Interviewer: Which surface of human Toll-like receptor 5 (TLR5) does this nanobody cover?

The target sequence is: YKYDAYLCFSSKDFTWVQNALLKHLDTQYSDQNRFNLCFEERDFVPGENRIANIQDAIWNSRKIVCLVSRHFLRDGWCLEAFSYAQGRCLSDLNSALIMVVVGSLSQYQLMKHQSIRGFVQKQQYLRWPEDLQDVGWFLHKLSQQI

The starting nanobody is: EVQLVESGGGLVQPGGSLRLSCAASGFTFSDYAMGWFRQAPGQEREFVALISRSGGSTDYSDSAKGRFTISRDNAKNTVYLQMNSLKPEDTGVYFCAAVEYIYDSSGTYDYWGQGTQVTVSS

Predicted starting complex, target first:
Amino acid sequence: YKYDAYLCFSSKDFTWVQNALLKHLDTQYSDQNRFNLCFEERDFVPGENRIANIQDAIWNSRKIVCLVSRHFLRDGWCLEAFSYAQGRCLSDLNSALIMVVVGSLSQYQLMKHQSIRGFVQKQQYLRWPEDLQDVGWFLHKLSQQI
Amino acid sequence: EVQLVESGGGLVQPGGSLRLSCAASGFTFSDYAMGWFRQAPGQEREFVALISRSGGSTDYSDSAKGRFTISRDNAKNTVYLQMNSLKPEDTGVYFCAAVEYIYDSSGTYDYWGQGTQVTVSS
Repeated sequence: YKYDAYLCFSSKDFTWVQNALLKHLDTQYSDQNRFNLCFEERDFVPGENRIANIQDAIWNSRKIVCLVSRHFLRDGWCLEAFSYAQGRCLSDLNSALIMVVVGSLSQYQLMKHQSIRGFVQKQQYLRWPEDLQDVGWFLHKLSQQI
Repeated sequence: EVQLVESGGGLVQPGGSLRLSCAASGFTFSDYAMGWFRQAPGQEREFVALISRSGGSTDYSDSAKGRFTISRDNAKNTVYLQMNSLKPEDTGVYFCAAVEYIYDSSGTYDYWGQGTQVTVSS
């Protein structure tokens, strides 16, 4: 695989993704970090078809991490990427898709979205912590799943 | 339009108490963690206290621990800072701030208030 993981998130969440995840996980942000990550703002080819970029990112990455916020759920491209990544996982890798819930989203709110409903029903997701003291533990746990 | 409006600042003697309030509007208050910061003249803004969106978790700077209490009332869209045993070193402009997803105490917050002055006379 070209990448350890593709991070799929709404552009409205980019500042959080950069400060909370990329600075701690991505090798291009620090040589002390573990993973070669892919994300749209840096790694997508300008001028190419966006669906093609999403599909290439999914197939060239060992893992797909979907950062499901209320912004993600309002973004048709993010939901399409989630559905496409699920299709890849059915063939050989049951754990290739990692779902991370971010922000104030209840299980009932998440269940309203058909694309993610299977993961939500099985409680097959991580939740970004509400307590600052748990952020380090969360990053460790996410790193072990990647 | 998002607004955070601080109130309750003033002049107090050392050892006294103040209760700061921050009224929020223009966003869903219960979706945001809330923090208090302070800035003394000629110094950088420093973290004081943080409360999770539900109110179930709090964090404090070393200087605030044991003397200050952060709380929130999601029905009133308001966050509070109860400041007890005030010292001259606590003098400064106190700001409330809001962030949707917590990642560190000193990080970038999404919204900031204009501040309220707290002066502890020596």

Designer: It covers a patch of helices and loops, including the target's W16, R70, V102 to S104, and W128 to L132. Numbering runs sequentially along each chain, without an antibody scheme. All structures and outcomes here are computed, and none rests on a binding measurement.

Interviewer: With the starting design as our template, the best so far, what does R53->W + A98->R do?

Designer: It is predicted to diminish binding. In CDR2, tryptophan gives up arginine's salt bridge to target E130, though it hydrogen-bonds there and lies against target G103, S104 and E130. Binder position 98 makes no lasting contact before or after.

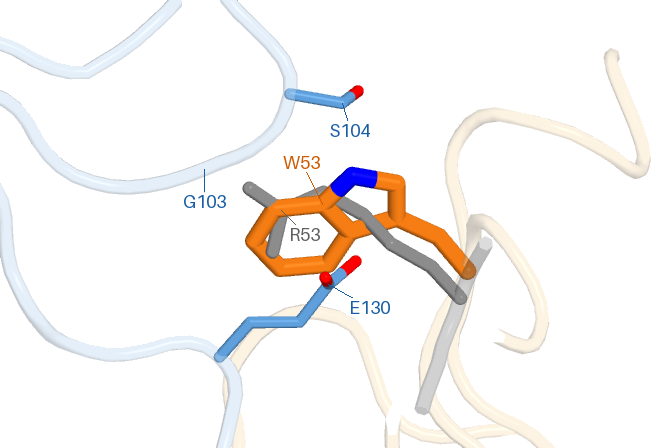
R53->W beside target G103, S104 and E130, with the old side chain gray, the new one orange and target residues blue. In every panel, a dashed line is a polar contact in that particular model; the text counts only contacts that most of the models share.

Interviewer: And R53->W + S54->T?

Designer: The modelled interaction gets slightly stronger, and this becomes the template. Binder W53 covers the same patch, while T54 keeps serine's hydrogen bonds to target E130 and adds packing. Both variants contain W53, which suggests that A98->R is the earlier liability, although neither tests a change alone.

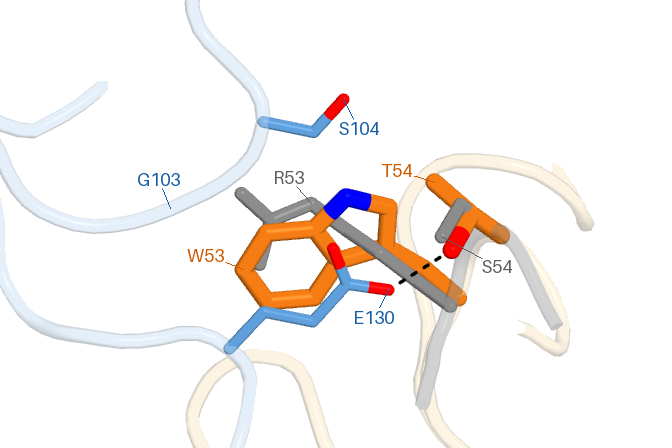
R53->W + S54->T with target G103, S104 and E130.

Interviewer: What about T54->S + Y101->W?

Designer: That is expected to hurt. In CDR3, Y101 hydrogen-bonds to target D13 and nestles against D13, W16, V102 and G103. Tryptophan retains only W16 and V102, perhaps because it is bulkier and lacks the hydroxyl. Binder position 54 also loses its packing against target E130.

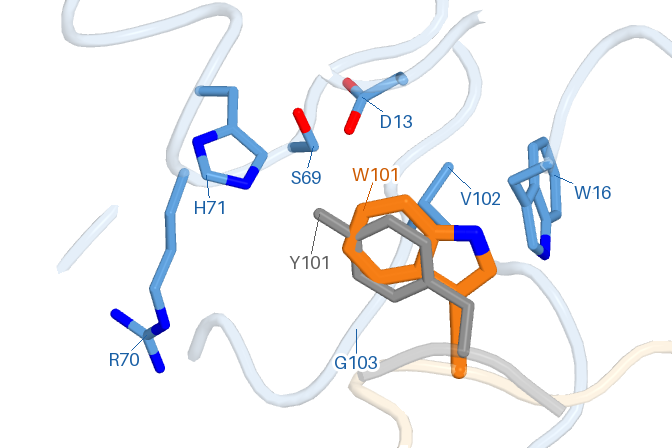
Y101->W among target D13, W16, V102, G103 and their neighbours.

Interviewer: How does A33->R + T54->S fare?

Designer: Predicted binding is about the same, so the template stays. In CDR1, arginine reaches the backbone of target P129 and E130 and rests against E130 and L132, where alanine has no regular contact. Losses may offset this: binder S54 holds target E130 less fully, and binder Y103 loses its packing on target W16 and its hydrogen bond to N19.

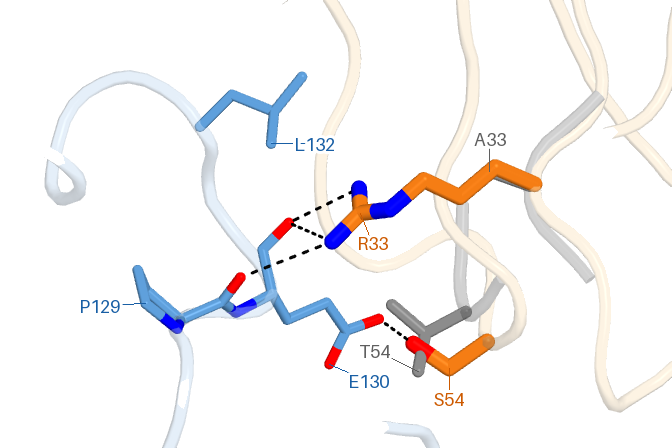
A33->R + T54->S near target P129, E130 and L132.

Interviewer: And T54->S + S105->E?

Designer: This variant is more likely to bind, by the model, and both changes carry forward. Binder S54 keeps the hydrogen bonds to target E130 without threonine's packing, and binder position 105 only grazes target L132 either way. These contacts don't explain the gain.

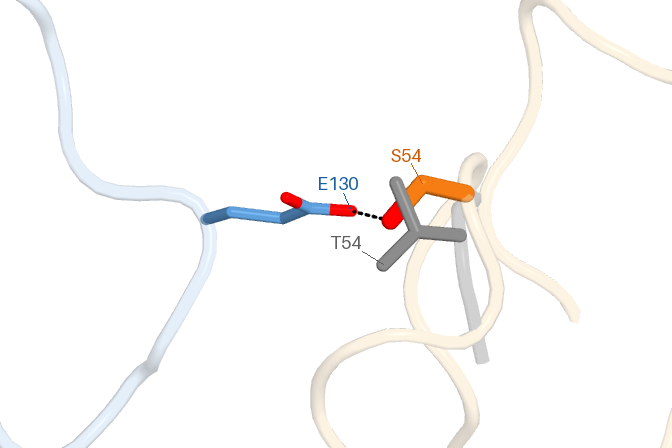
T54->S beside target E130.

Interviewer: What happens with S57->T + E105->S?

Designer: The pair is expected to reduce affinity slightly. Threonine sits against target D131 as serine does, so its extra methyl adds no evident contact. Binder position 105 stays at the fringe of target L132, leaving the small loss unexplained.

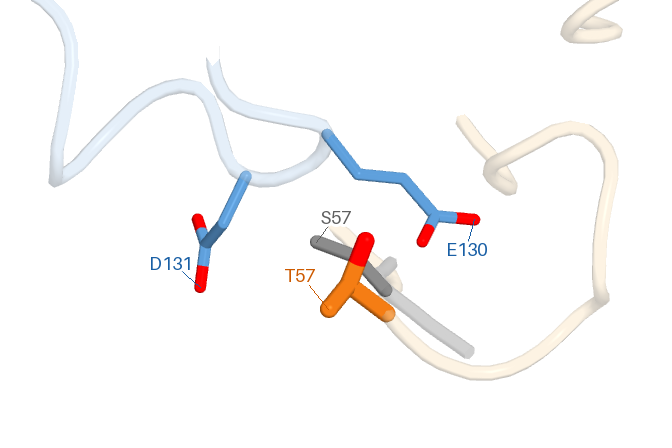
S57->T next to target E130 and D131.

Interviewer: And E105->L alone?

Designer: The modelled interaction is essentially unchanged, and the template keeps glutamate. Leucine settles against target L132, which glutamate merely brushes. That hydrophobic contact brings no net benefit, but the result suggests that a negative charge is not essential here.

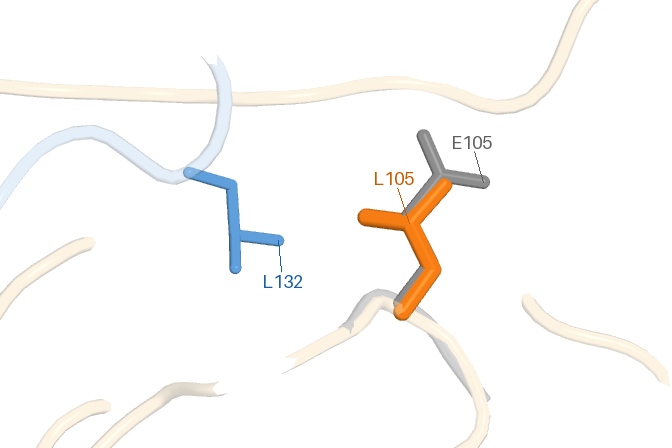
E105->L beside target L132.

Interviewer: What does S57->R + E105->S do?

Designer: It makes binding less likely, by the model. Arginine replaces serine's packing against target D131 with a salt bridge and leans on target E130, while binder position 105 remains peripheral. The cost of ordering and desolvating a long charged side chain may outweigh the bridge, though E105->S could contribute.

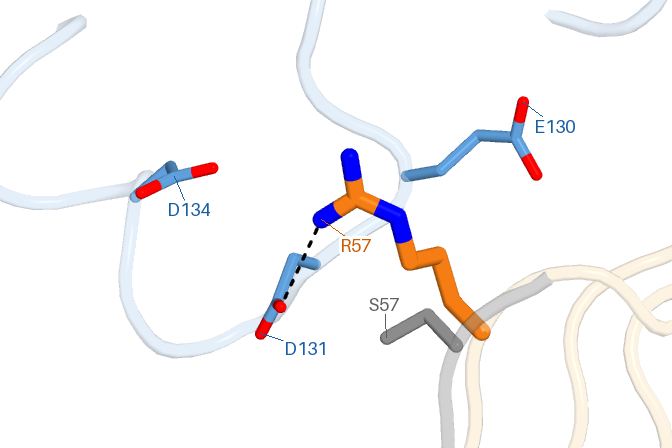
S57->R with target E130, D131 and D134.

Interviewer: How about E100->S + E105->S?

Designer: The modelled interaction gets much weaker. Binder E100, despite lying near the acidic target D13, forms a salt bridge with target R70 and both hydrogen-bonds to and rests against H71. The short, neutral serine loses all of that. Other variants with E105->S suffer less, so position 100 is the likely main cause.

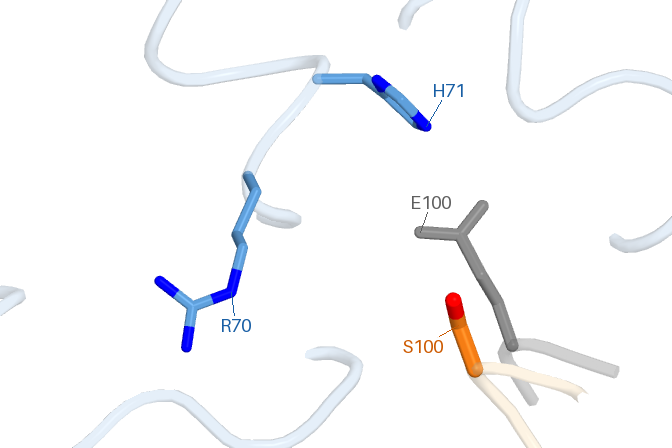
E100->S facing target R70 and H71.

Interviewer: And A33->Y + D104->E?

Designer: Together they are predicted to boost binding, giving a new template. Tyrosine spans a gap that alanine cannot, lying against target E130 and hydrogen-bonding to its backbone. Binder position 104 only skims target L132 with either acid. Elsewhere, binder Y101 gains contact with target S69, while binder E100 and Y103 lose hydrogen bonds to target H71 and N19, respectively. Tyrosine offers the more visible explanation, but its effect is not isolated.

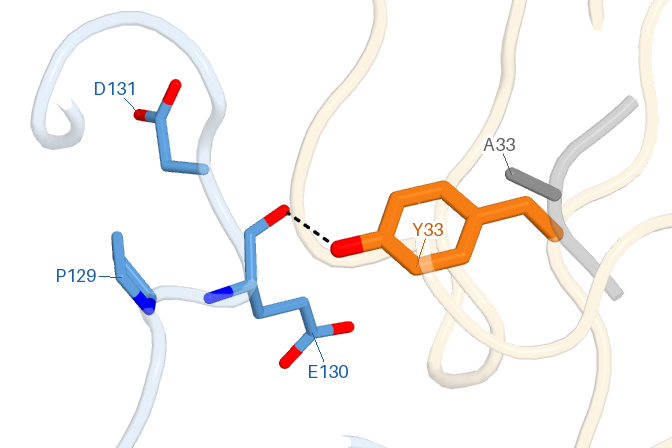
A33->Y beside target P129, E130 and D131.

Interviewer: What comes of S30->E + T108->E?

Designer: Expected affinity hardly moves, and neither is kept. Binder position 30 is at the edge of target S104, and 108 at the edge of target T15. The glutamates find no firmer contact than the residues they replace.

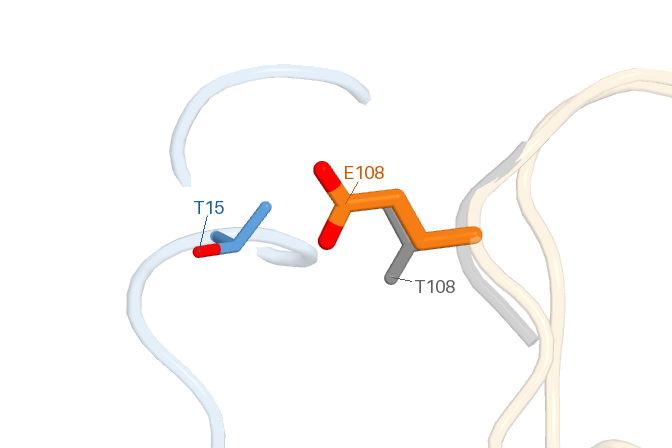
T108->E near target T15.

Interviewer: And S106->T?

Designer: It is expected neither to help nor to hurt, so serine stays. Neither side chain consistently reaches the target. Binder Y103 picks up contacts with target H24 and V135, without a net gain.

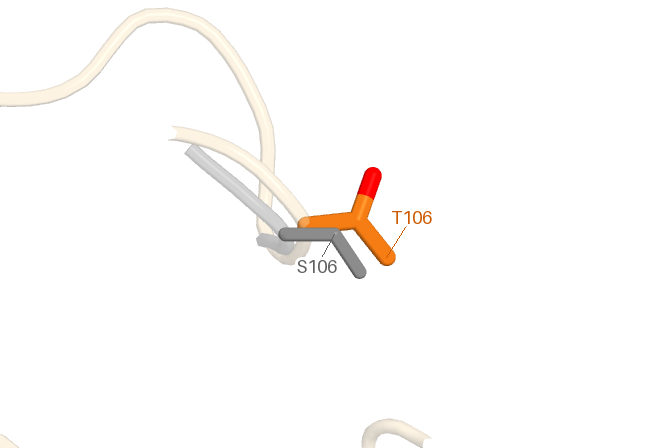
S106->T, with no target residue near enough to be drawn.

Interviewer: What about Y101->T?

Designer: That change is expected to reduce affinity. Threonine still meets target W16 and V102, but loses the hydrogen bond to D13 and the packing against D13, S69 and G103. Binder W53 also slips off target G103. As a lone change, it is good evidence that tyrosine's reach suits this site.

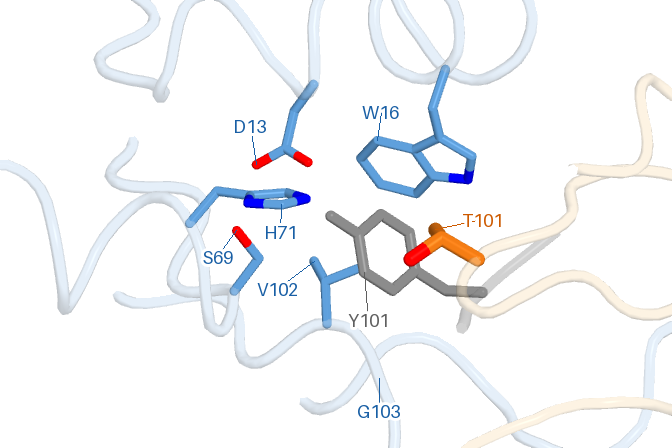
Y101->T among target D13, W16, S69, H71, V102 and G103.

Interviewer: How does Y33->H + E104->D + E105->S compare?

Designer: Predicted binding stays about level, and the template stands. Histidine only brushes target E130, losing tyrosine's hydrogen bond, while binder positions 104 and 105 remain marginal to target L132. The contacts don't explain why this costs so little, and it cautions against treating any of the three replaced residues as indispensable.

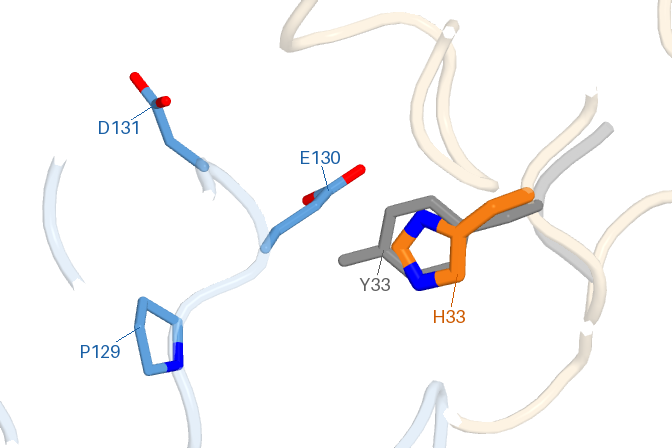
Y33->H beside target P129, E130 and D131.

Interviewer: And I102->L + E105->A + S106->E?

Designer: This is expected to enhance affinity slightly, and all three are kept. Leucine preserves isoleucine's backbone hydrogen bond to target W128 and its packing against L132. Binder position 105 still hardly meets the target, and 106 has no stable contact. Meanwhile, binder Y33 gains target L132 and binder Y103 gains target H24, but binder E100 loses its salt bridge to target R70. A subtle resettling of the loops may be responsible, and no single change can take the credit.

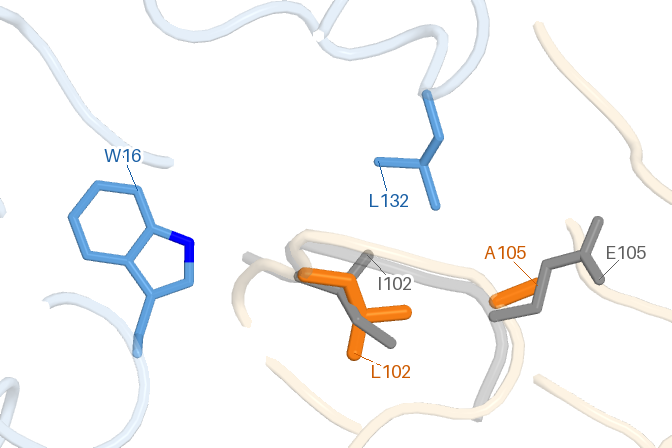
I102->L + E105->A with target W16 and L132.

Interviewer: Which design comes out best overall?

Designer: That last variant, which by the model is far more likely to bind than the starting nanobody. Its net changes are A33->Y + R53->W + I102->L + D104->E + S105->A + S106->E.

Its sequence is: EVQLVESGGGLVQPGGSLRLSCAASGFTFSDYYMGWFRQAPGQEREFVALISWSGGSTDYSDSAKGRFTISRDNAKNTVYLQMNSLKPEDTGVYFCAAVEYLYEAEGTYDYWGQGTQVTVSS

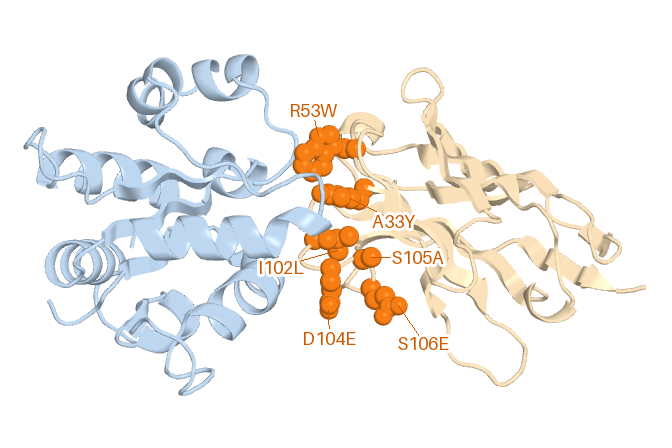
The whole final complex, with the target pale blue, the binder pale orange and side chains that differ from the start as orange spheres.

Interviewer: So what does this target want from a binder?

Designer: In CDR3, the predictions favor glutamate at 100 facing target R70 and H71, and tyrosine at 101 reaching target D13 while lying against W16 and V102. An aliphatic residue at binder position 102 covers target L132 and bonds through its backbone to W128. Binder Y103 spreads over target N19, A20, H24, W128 and V135, and binder D31 pairs with target R70, though neither is varied.

Around target E130 and D131, the predictions favor small hydroxyl side chains, as at binder positions 52, 54 and 57, flanked by aromatics at 33 and 53, whose gains appear only alongside other changes. Binder positions 30, 104, 105, 106 and 108 lie at or beyond the rim and show no clear side-chain requirement.

The predictions argue against shortening binder E100 to serine or replacing Y101 with threonine. Variants with tryptophan at 101 or arginine at 57 or 98 are also disfavored, although each carries a second change. Even beside this target's acidic loop, a new salt bridge does not guarantee stronger predicted binding.